Designing an antibody Fv against ArsR

The target is the DNA-binding transcriptional repressor ArsR from Methanosarcinales.

Target sequence: MRIPEQLSKEIEVLGGVDKIIEKLPDENRMIEQSLIYAALSSPIRLKILNLLSIQPLCACVIQKITKTSPSKLSYHLSLLTNNNLIEGDREGSWITYSLTESGRQYVLKKV

Starting antibody, numbered sequentially along each chain: VH: QVQLQESGPGLVKPSETLSLTCSVSGGSDGIFEWTWIRQPPGKGLEWVGYIFNSLTPDYNPSLKSRITISVAPSKNHFSLELTSMTAADTAVYYCARRKLSDEEPEDYWGQGTLVTVSS VL: DIVMTQSPVSLPVTPGEPASISCNSSQSLLDGEGDSDLDWYLQKPGQSPKLMIYLASRRAFGVPDRFSGSGSGTDFTLKISRVEAEDVGVYYCMQDREVPYTFGPGTRVDIK

A model of the two together, with the target as the first chain:
Amino acid sequence: MRIPEQLSKEIEVLGGVDKIIEKLPDENRMIEQSLIYAALSSPIRLKILNLLSIQPLCACVIQKITKTSPSKLSYHLSLLTNNNLIEGDREGSWITYSLTESGRQYVLKKV
Amino acid sequence: QVQLQESGPGLVKPSETLSLTCSVSGGSDGIFEWTWIRQPPGKGLEWVGYIFNSLTPDYNPSLKSRITISVAPSKNHFSLELTSMTAADTAVYYCARRKLSDEEPEDYWGQGTLVTVSS
Amino acid sequence: DIVMTQSPVSLPVTPGEPASISCNSSQSLLDGEGDSDLDWYLQKPGQSPKLMIYLASRRAFGVPDRFSGSGSGTDFTLKISRVEAEDVGVYYCMQDREVPYTFGPGTRVDIK
């Protein structure tokens, strides 16, 4: 591989390209982060996160506020749960959702 | 390619329980809606019920007391049980799975299985 | 329950001519994002139903562009710009706005 001489020397000082590779975050962590950003790339899912930052809510209340269909809401809640942005606490026949610590990082702040 | 196939008895006696299984091949990753639909011979389609990721089934109120829908943990099959069968329950039963997403849904149906209620 | 109606009950067509099918719901199917929760299915003779249109106007994968859906709220239309022999079957609208999901009674499209 041909590269500029100065860059080649700088890489040698670091211990070679393999040493640069060793400094990368774990591959699974980068995959996990990309999935979180995909989950956040939706206005309706951001709305759900912001609602839950105010108060834990059941799916029925979330559905009423967002006016989404049963299957769309189930998709959104499942995607957020699978990415550890929200969690459900089952009590009888219904589930109360709340933000996780991770989910709080992505709530929009008032400007 | 995703394929769905219904299996179960084609003949059920009155008052007995129908038990159907839908086999799903071709991918189990995702967030899905699993659905049963039926069609009496020569008639229209009737939604029986659904389940999402094994957590929240919901059923047609006209059948609700008699239905159980479940999905296997492996998500490669799901089932319908319908108790107290009568002649009015004679129909072709379809299973369907929809992969849910922000984009285009992936909607697949089985070929259907005729269930006849007869003594 | 949301009651779905369709017209006509039967629609004989000549190949190459347009076809239009109406669907009406007893309640608005409009969601909070401005979409209408209405699907169209085609059941060809001897086959299971196949999704043609979702969210009132979006073609499912592999559906030819001669099929189009339109409408919002309570009134919906499926159009076939030039009917082909393979388009014969029963067309159903379905709402998935609320449980129970309900189908229209169907419109049979046949070649004259």

All structures and outcomes here come from computation, not from experiment.

1. Q: True or false: heavy-chain F52Y and S101W with light-chain R97V and Y101L change binding very little. A: False; predicted binding deteriorates. Heavy-chain Tyr52 and Trp101 both gain hydrogen bonds to target Ser71 and rest against its Tyr75. However, light-chain Val97 loses the arginine's hydrogen bond to the backbone of target Lys67, and heavy-chain Leu100 leaves target Tyr75. The losses may outweigh the gains, though no replacement is tested alone. The starting design stays.

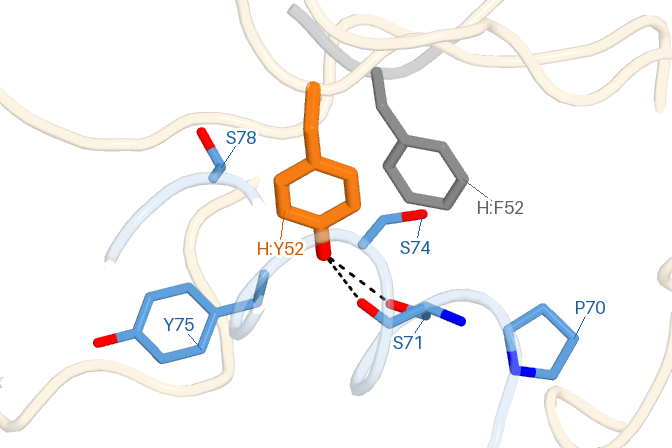
Heavy-chain F52Y near target Ser71, Ser74 and Tyr75, with the old side chain gray, the new one orange and target residues blue. Dashes in these pictures mark polar contacts in a single prediction; the text follows the consensus of the predictions, so the two can differ.

2. Q: If light-chain D37E is made, would you call the result a stronger or weaker binder? A: Stronger, by prediction. Light-chain Glu37 keeps the aspartate's salt bridge to target Lys72 and also meets target Ser69, forming a hydrogen bond. Its extra methylene probably supplies the reach while preserving the charge. Light-chain Glu33 now pairs with the same lysine, and heavy-chain Phe52 gains contact with target Pro70. This candidate becomes the best design so far.

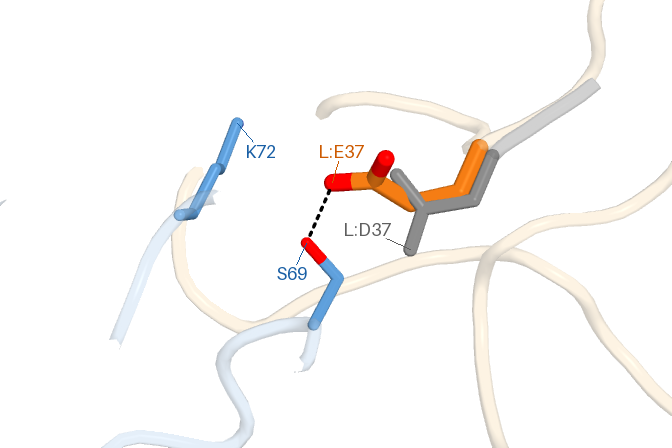
Light-chain D37E beside target Ser69 and Lys72.

3. Q: How do heavy-chain I31V, F52L and L100F with light-chain E98I alter recognition of the target? A: Predicted recognition worsens. Heavy-chain Ile31 spans target Tyr75, Ser78 and Leu79, whereas the shorter valine meets Ser74 and Tyr75. Heavy-chain Leu52 and Phe100 retain their predecessors' partners, but light-chain Glu33 and Asp35 lose their salt bridges to target Lys72. Both thinner helix coverage and lost charge pairing may contribute, and the candidate is dropped.

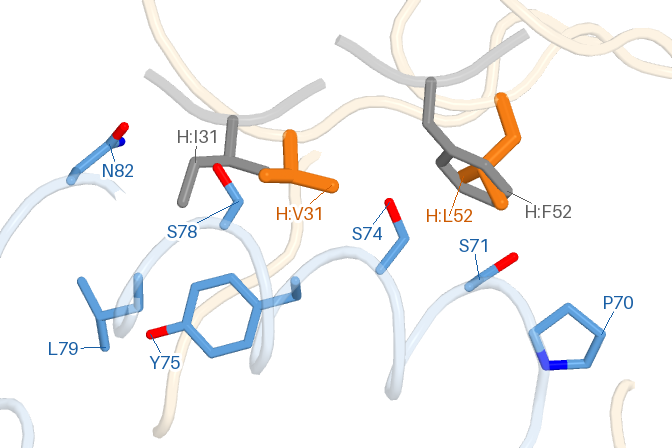
Heavy-chain I31V and F52L with target Pro70, Ser74, Tyr75, Ser78 and Leu79.

4. Q: Weaker or stronger: the binder with heavy-chain I31Q, T56Q, L100E and D102I? A: Far weaker in the prediction. No reliable bound arrangement emerges, so only the old contacts can guide us. Heavy-chain Ile31, Leu100 and Asp102 all lie against target Tyr75, and the aspartate also pairs with target Arg45. Making the ring's hydrophobic neighbours polar while removing that salt bridge plausibly undoes this patch. Nothing is carried forward.

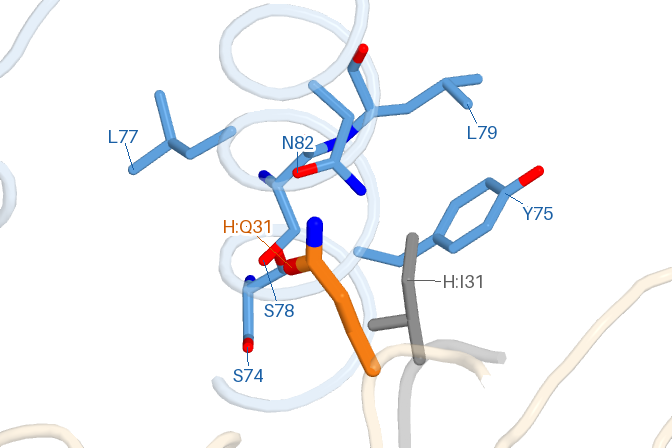
Heavy-chain I31Q, overlaid on the earlier design's pose, near target Tyr75, Ser78 and Leu79.

5. Q: Does light-chain D96N impair binding to the target? A: No; predicted binding is about the same. Light-chain Asp96 only grazes target Ser69, Pro70 and Ser71, and asparagine is similarly peripheral, which suggests this charge matters little. Elsewhere, light-chain Asp35 settles against target Lys72 while heavy-chain Ile31 loses target Leu79. The best design so far is unchanged.

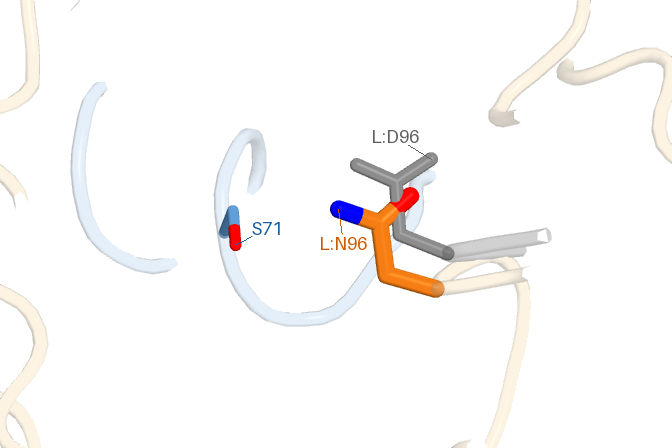
Light-chain D96N beside target Ser71.

6. Q: True or false: compared with the best design so far, heavy-chain I31S changes binding very little. A: False; modelled binding deteriorates. Serine still touches target Tyr75 but gives up Ser78 and Leu79 on the same helix. The antibody shifts, light-chain Asp31 loses its salt bridge to target Lys72, and heavy-chain Asp102 comes off target Tyr75. New contacts at target Ser71 apparently cannot compensate. Isoleucine's hydrophobic bulk seems to help seat the antibody, and it stays.

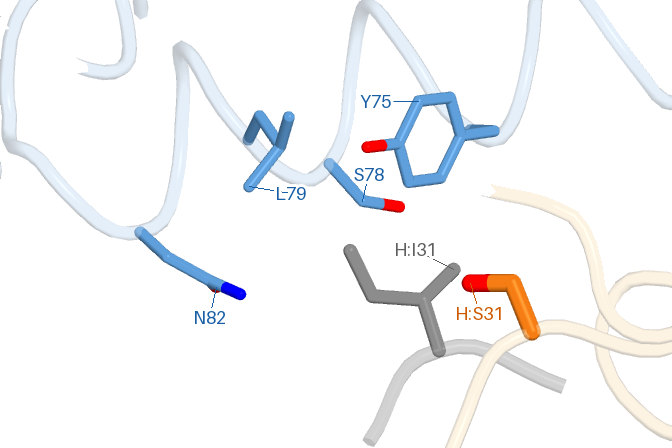
Heavy-chain I31S with target Tyr75, Ser78, Leu79 and Asn82.

7. Q: With heavy-chain F52L, L100I and D102I plus light-chain D31W, would you expect a stronger or weaker binder? A: Much weaker, as computed. The candidate cannot be placed on the target with confidence. It lacks the acids through which heavy-chain Asp102 pairs with target Arg45 and light-chain Asp31 with target Lys72. Hydrophobic side chains cannot supply those salt bridges, a likely reason for the decline. The replacements are discarded.

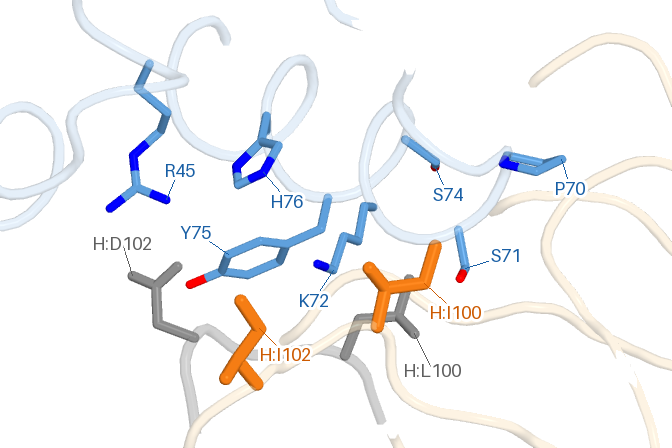
Heavy-chain D102I and L100I, overlaid on the earlier design's pose, near target Arg45, Ser71 and Tyr75.

8. Q: How does heavy-chain Y50D alter the way the antibody recognises the target? A: Predicted recognition worsens sharply. Heavy-chain Tyr50 lies against target Pro70, a favourable kind of pairing between an aromatic ring and proline. Aspartate removes that surface and may leave a charge poorly accommodated, although the modelled complex is too uncertain to show new contacts. The tyrosine is retained.

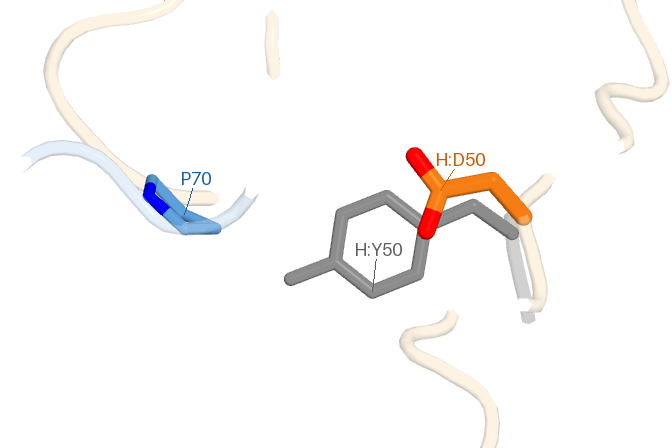
Heavy-chain Y50D, overlaid on the earlier design's pose, beside target Pro70.

9. Q: Weaker or stronger: the binder with heavy-chain T56N? A: Neither; predicted binding is comparable. Threonine only brushes target Arg90, while asparagine hydrogen bonds to it and to the backbone of target Ser93, and leans on target Ile95. Meanwhile, heavy-chain Ile31 loses target Leu79, which may offset the gains. Added contacts need not improve a design, and this replacement is not kept.

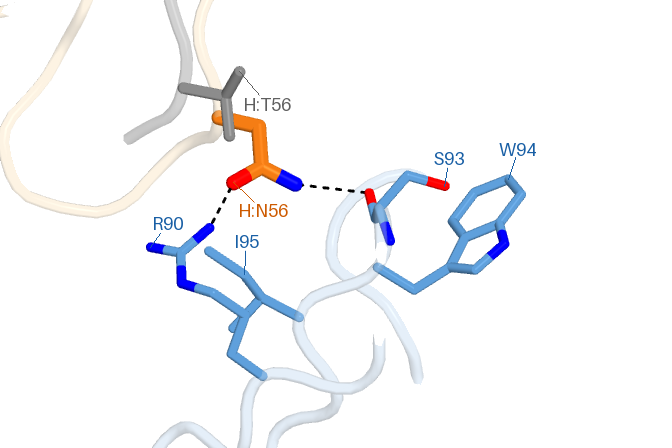
Heavy-chain T56N with target Arg90, Ser93, Trp94 and Ile95.

10. Q: Does heavy-chain F52M with light-chain D31K, D35Y and E37Y impair binding? A: Yes, predicted binding is severely impaired. Light-chain Asp31, Asp35 and Glu37 all form salt bridges with target Lys72. Tyrosines cannot replace that charge, and an incoming lysine may repel it. With no dependable structure for this candidate, the collapse of the acidic cluster is a plausible explanation only. The best design so far stands.

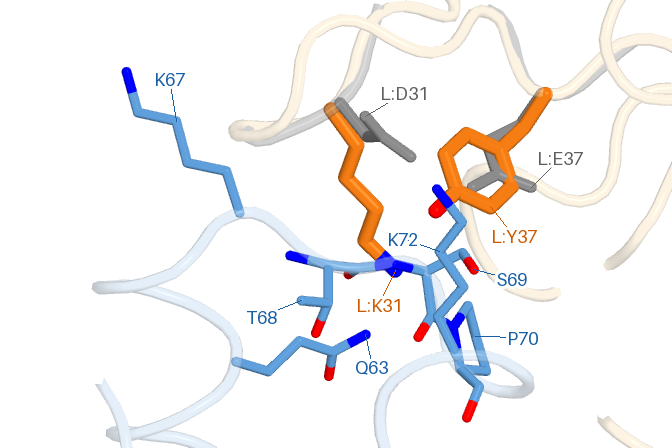
Light-chain E37Y and D31K, overlaid on the earlier design's pose, near target Lys67, Ser69 and Lys72.

11. Q: True or false: heavy-chain F52H, N53D and S54D with light-chain D96N change binding very little. A: False; predicted binding improves. Where heavy-chain Ser54 merely skims target Ser78, the new aspartate rests on target Ile95 and hydrogen bonds through its own backbone to target Arg90. Negative charge may also suit that arginine's surroundings. Heavy-chain His52 keeps target Pro70 and Ser74 but releases Ser71, and heavy-chain Asp53 makes only glancing contact. Since light-chain D96N alone changes little, the heavy-chain replacements probably supply the gain, though their shares are unknown. All four are carried forward.

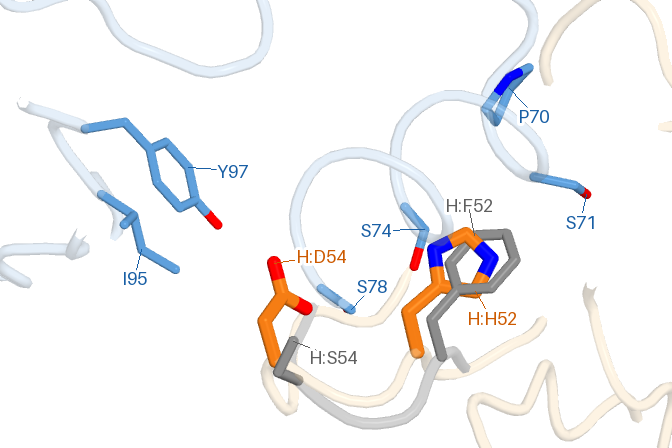
Heavy-chain F52H and S54D with target Pro70, Ser74, Ser78 and Ile95.

12. Q: If light-chain D31N is made, would you call the result a stronger or weaker binder? A: Far weaker, by prediction. Asparagine has nearly aspartate's shape but no charge; it loses the salt bridge to target Lys72 and only grazes target Lys67. Light-chain Glu33 and Asp35 lose their bridges to target Lys72 too, suggesting that this one acid organises the loop around the lysine. The aspartate stays.

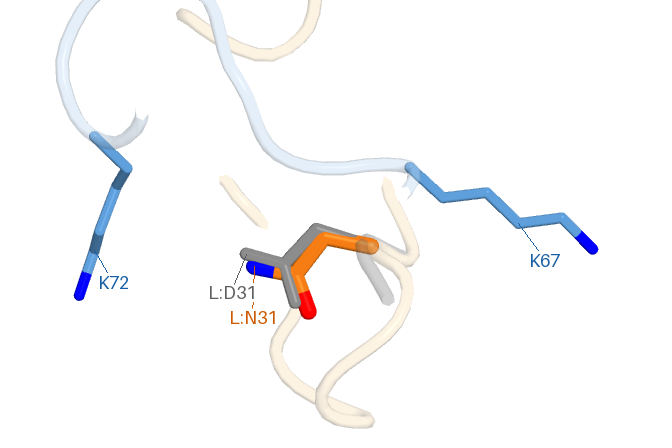
Light-chain D31N beside target Lys67 and Lys72.

13. Q: How do heavy-chain D54T and light-chain D31F, V99I and Y101N alter recognition? A: Modelled recognition becomes much worse. Heavy-chain Thr54 finds new hydrogen bonds with target Ser74, Ser78 and Tyr97. Light-chain Phe31 lies along target Lys67 to Ser69 but cannot form the salt bridge to target Lys72, and the hydrogen bonds from light-chain Tyr101 to target Ser71 and light-chain Gly32 to target Lys67 disappear. Given the previous candidate, the missing acid is the leading suspect. These replacements are set aside.

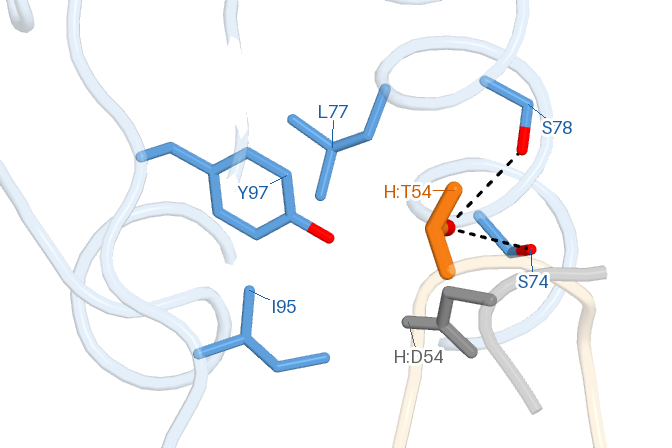
Heavy-chain D54T with target Ser74, Ser78, Ile95 and Tyr97.

14. Q: Weaker or stronger: the binder with heavy-chain D54W and L55P plus light-chain E33K and Y101K? A: Weaker, as modelled. Heavy-chain Trp54 trades target Arg90 and Ile95 for Thr81. Light-chain Lys33 loses the glutamate's hold on target Ile44 and Lys72, and light-chain Lys101 lacks the tyrosine's hydrogen bond to target Ser71. Extra lysines probably suit this basic surface poorly, and the candidate is not adopted.

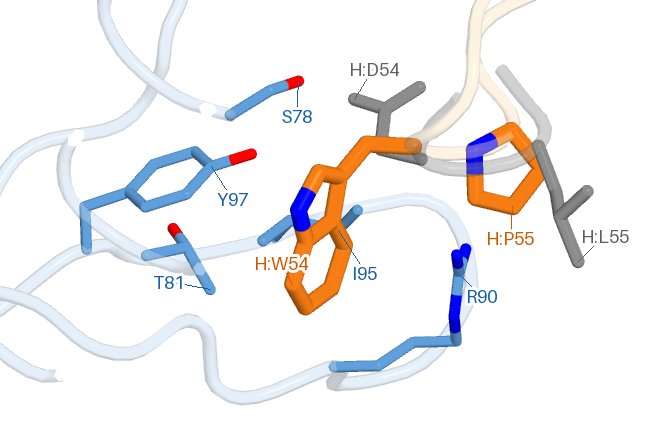
Heavy-chain D54W and L55P with target Thr81, Arg90 and Ile95.

15. Q: Do heavy-chain Y50W, H52F and D54T with light-chain R97G impair binding? A: Yes, computed binding is impaired. The new heavy-chain rings still cover target Pro70, and heavy-chain Thr54 keeps the backbone bond to target Arg90 but leaves Ile95. Light-chain Gly97 cannot make the arginine's hydrogen bonds to the backbone of target Lys67 and Thr68, and light-chain Tyr101 loses its bond to target Ser71. These losses may together explain the decline. The best design so far remains.

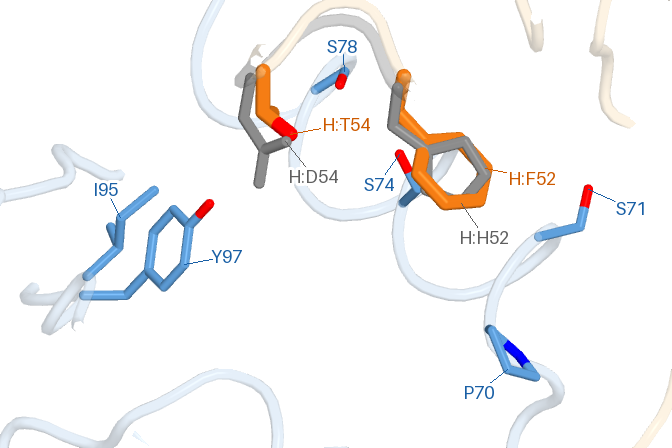
Heavy-chain H52F and D54T with target Pro70, Ser71, Ser74 and Ile95.

The best design overall carries heavy-chain F52H, N53D and S54D with light-chain D37E and D96N, and is predicted to bind far better than the start, with a confidently modelled interface.

Final sequence: VH: QVQLQESGPGLVKPSETLSLTCSVSGGSDGIFEWTWIRQPPGKGLEWVGYIHDDLTPDYNPSLKSRITISVAPSKNHFSLELTSMTAADTAVYYCARRKLSDEEPEDYWGQGTLVTVSS VL: DIVMTQSPVSLPVTPGEPASISCNSSQSLLDGEGDSELDWYLQKPGQSPKLMIYLASRRAFGVPDRFSGSGSGTDFTLKISRVEAEDVGVYYCMQNREVPYTFGPGTRVDIK

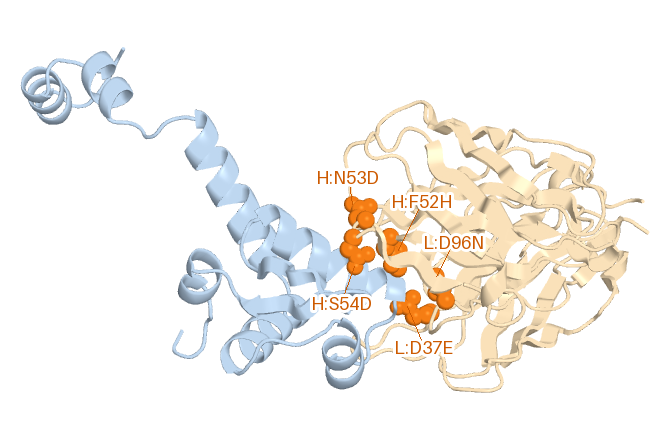
The whole final complex, with the target pale blue, the antibody pale orange and side chains that differ from the start as orange spheres.

What does this target want from a binder? The predictions favour an acidic cluster around target Lys72: light-chain Asp31, Glu33, Asp35 and Glu37, the last also reaching target Ser69. They favour hydrophobic bulk at heavy-chain Ile31 against target Tyr75, Ser78 and Leu79, and an aromatic ring at heavy-chain Tyr50 against target Pro70.

Less directly, grouped replacements support heavy-chain Leu100 on target Tyr75, heavy-chain Asp102 paired with target Arg45, and hydrogen bonding from light-chain Arg97 and Tyr101. Heavy-chain His52, Asp53 and Asp54 are favoured as a set, extending the interface to target Arg90 and Ile95. The predictions argue against neutralising or reversing the acids around target Lys72, putting small polar residues at heavy-chain positions 31 and 50, and accepting new contacts at the cost of these anchors.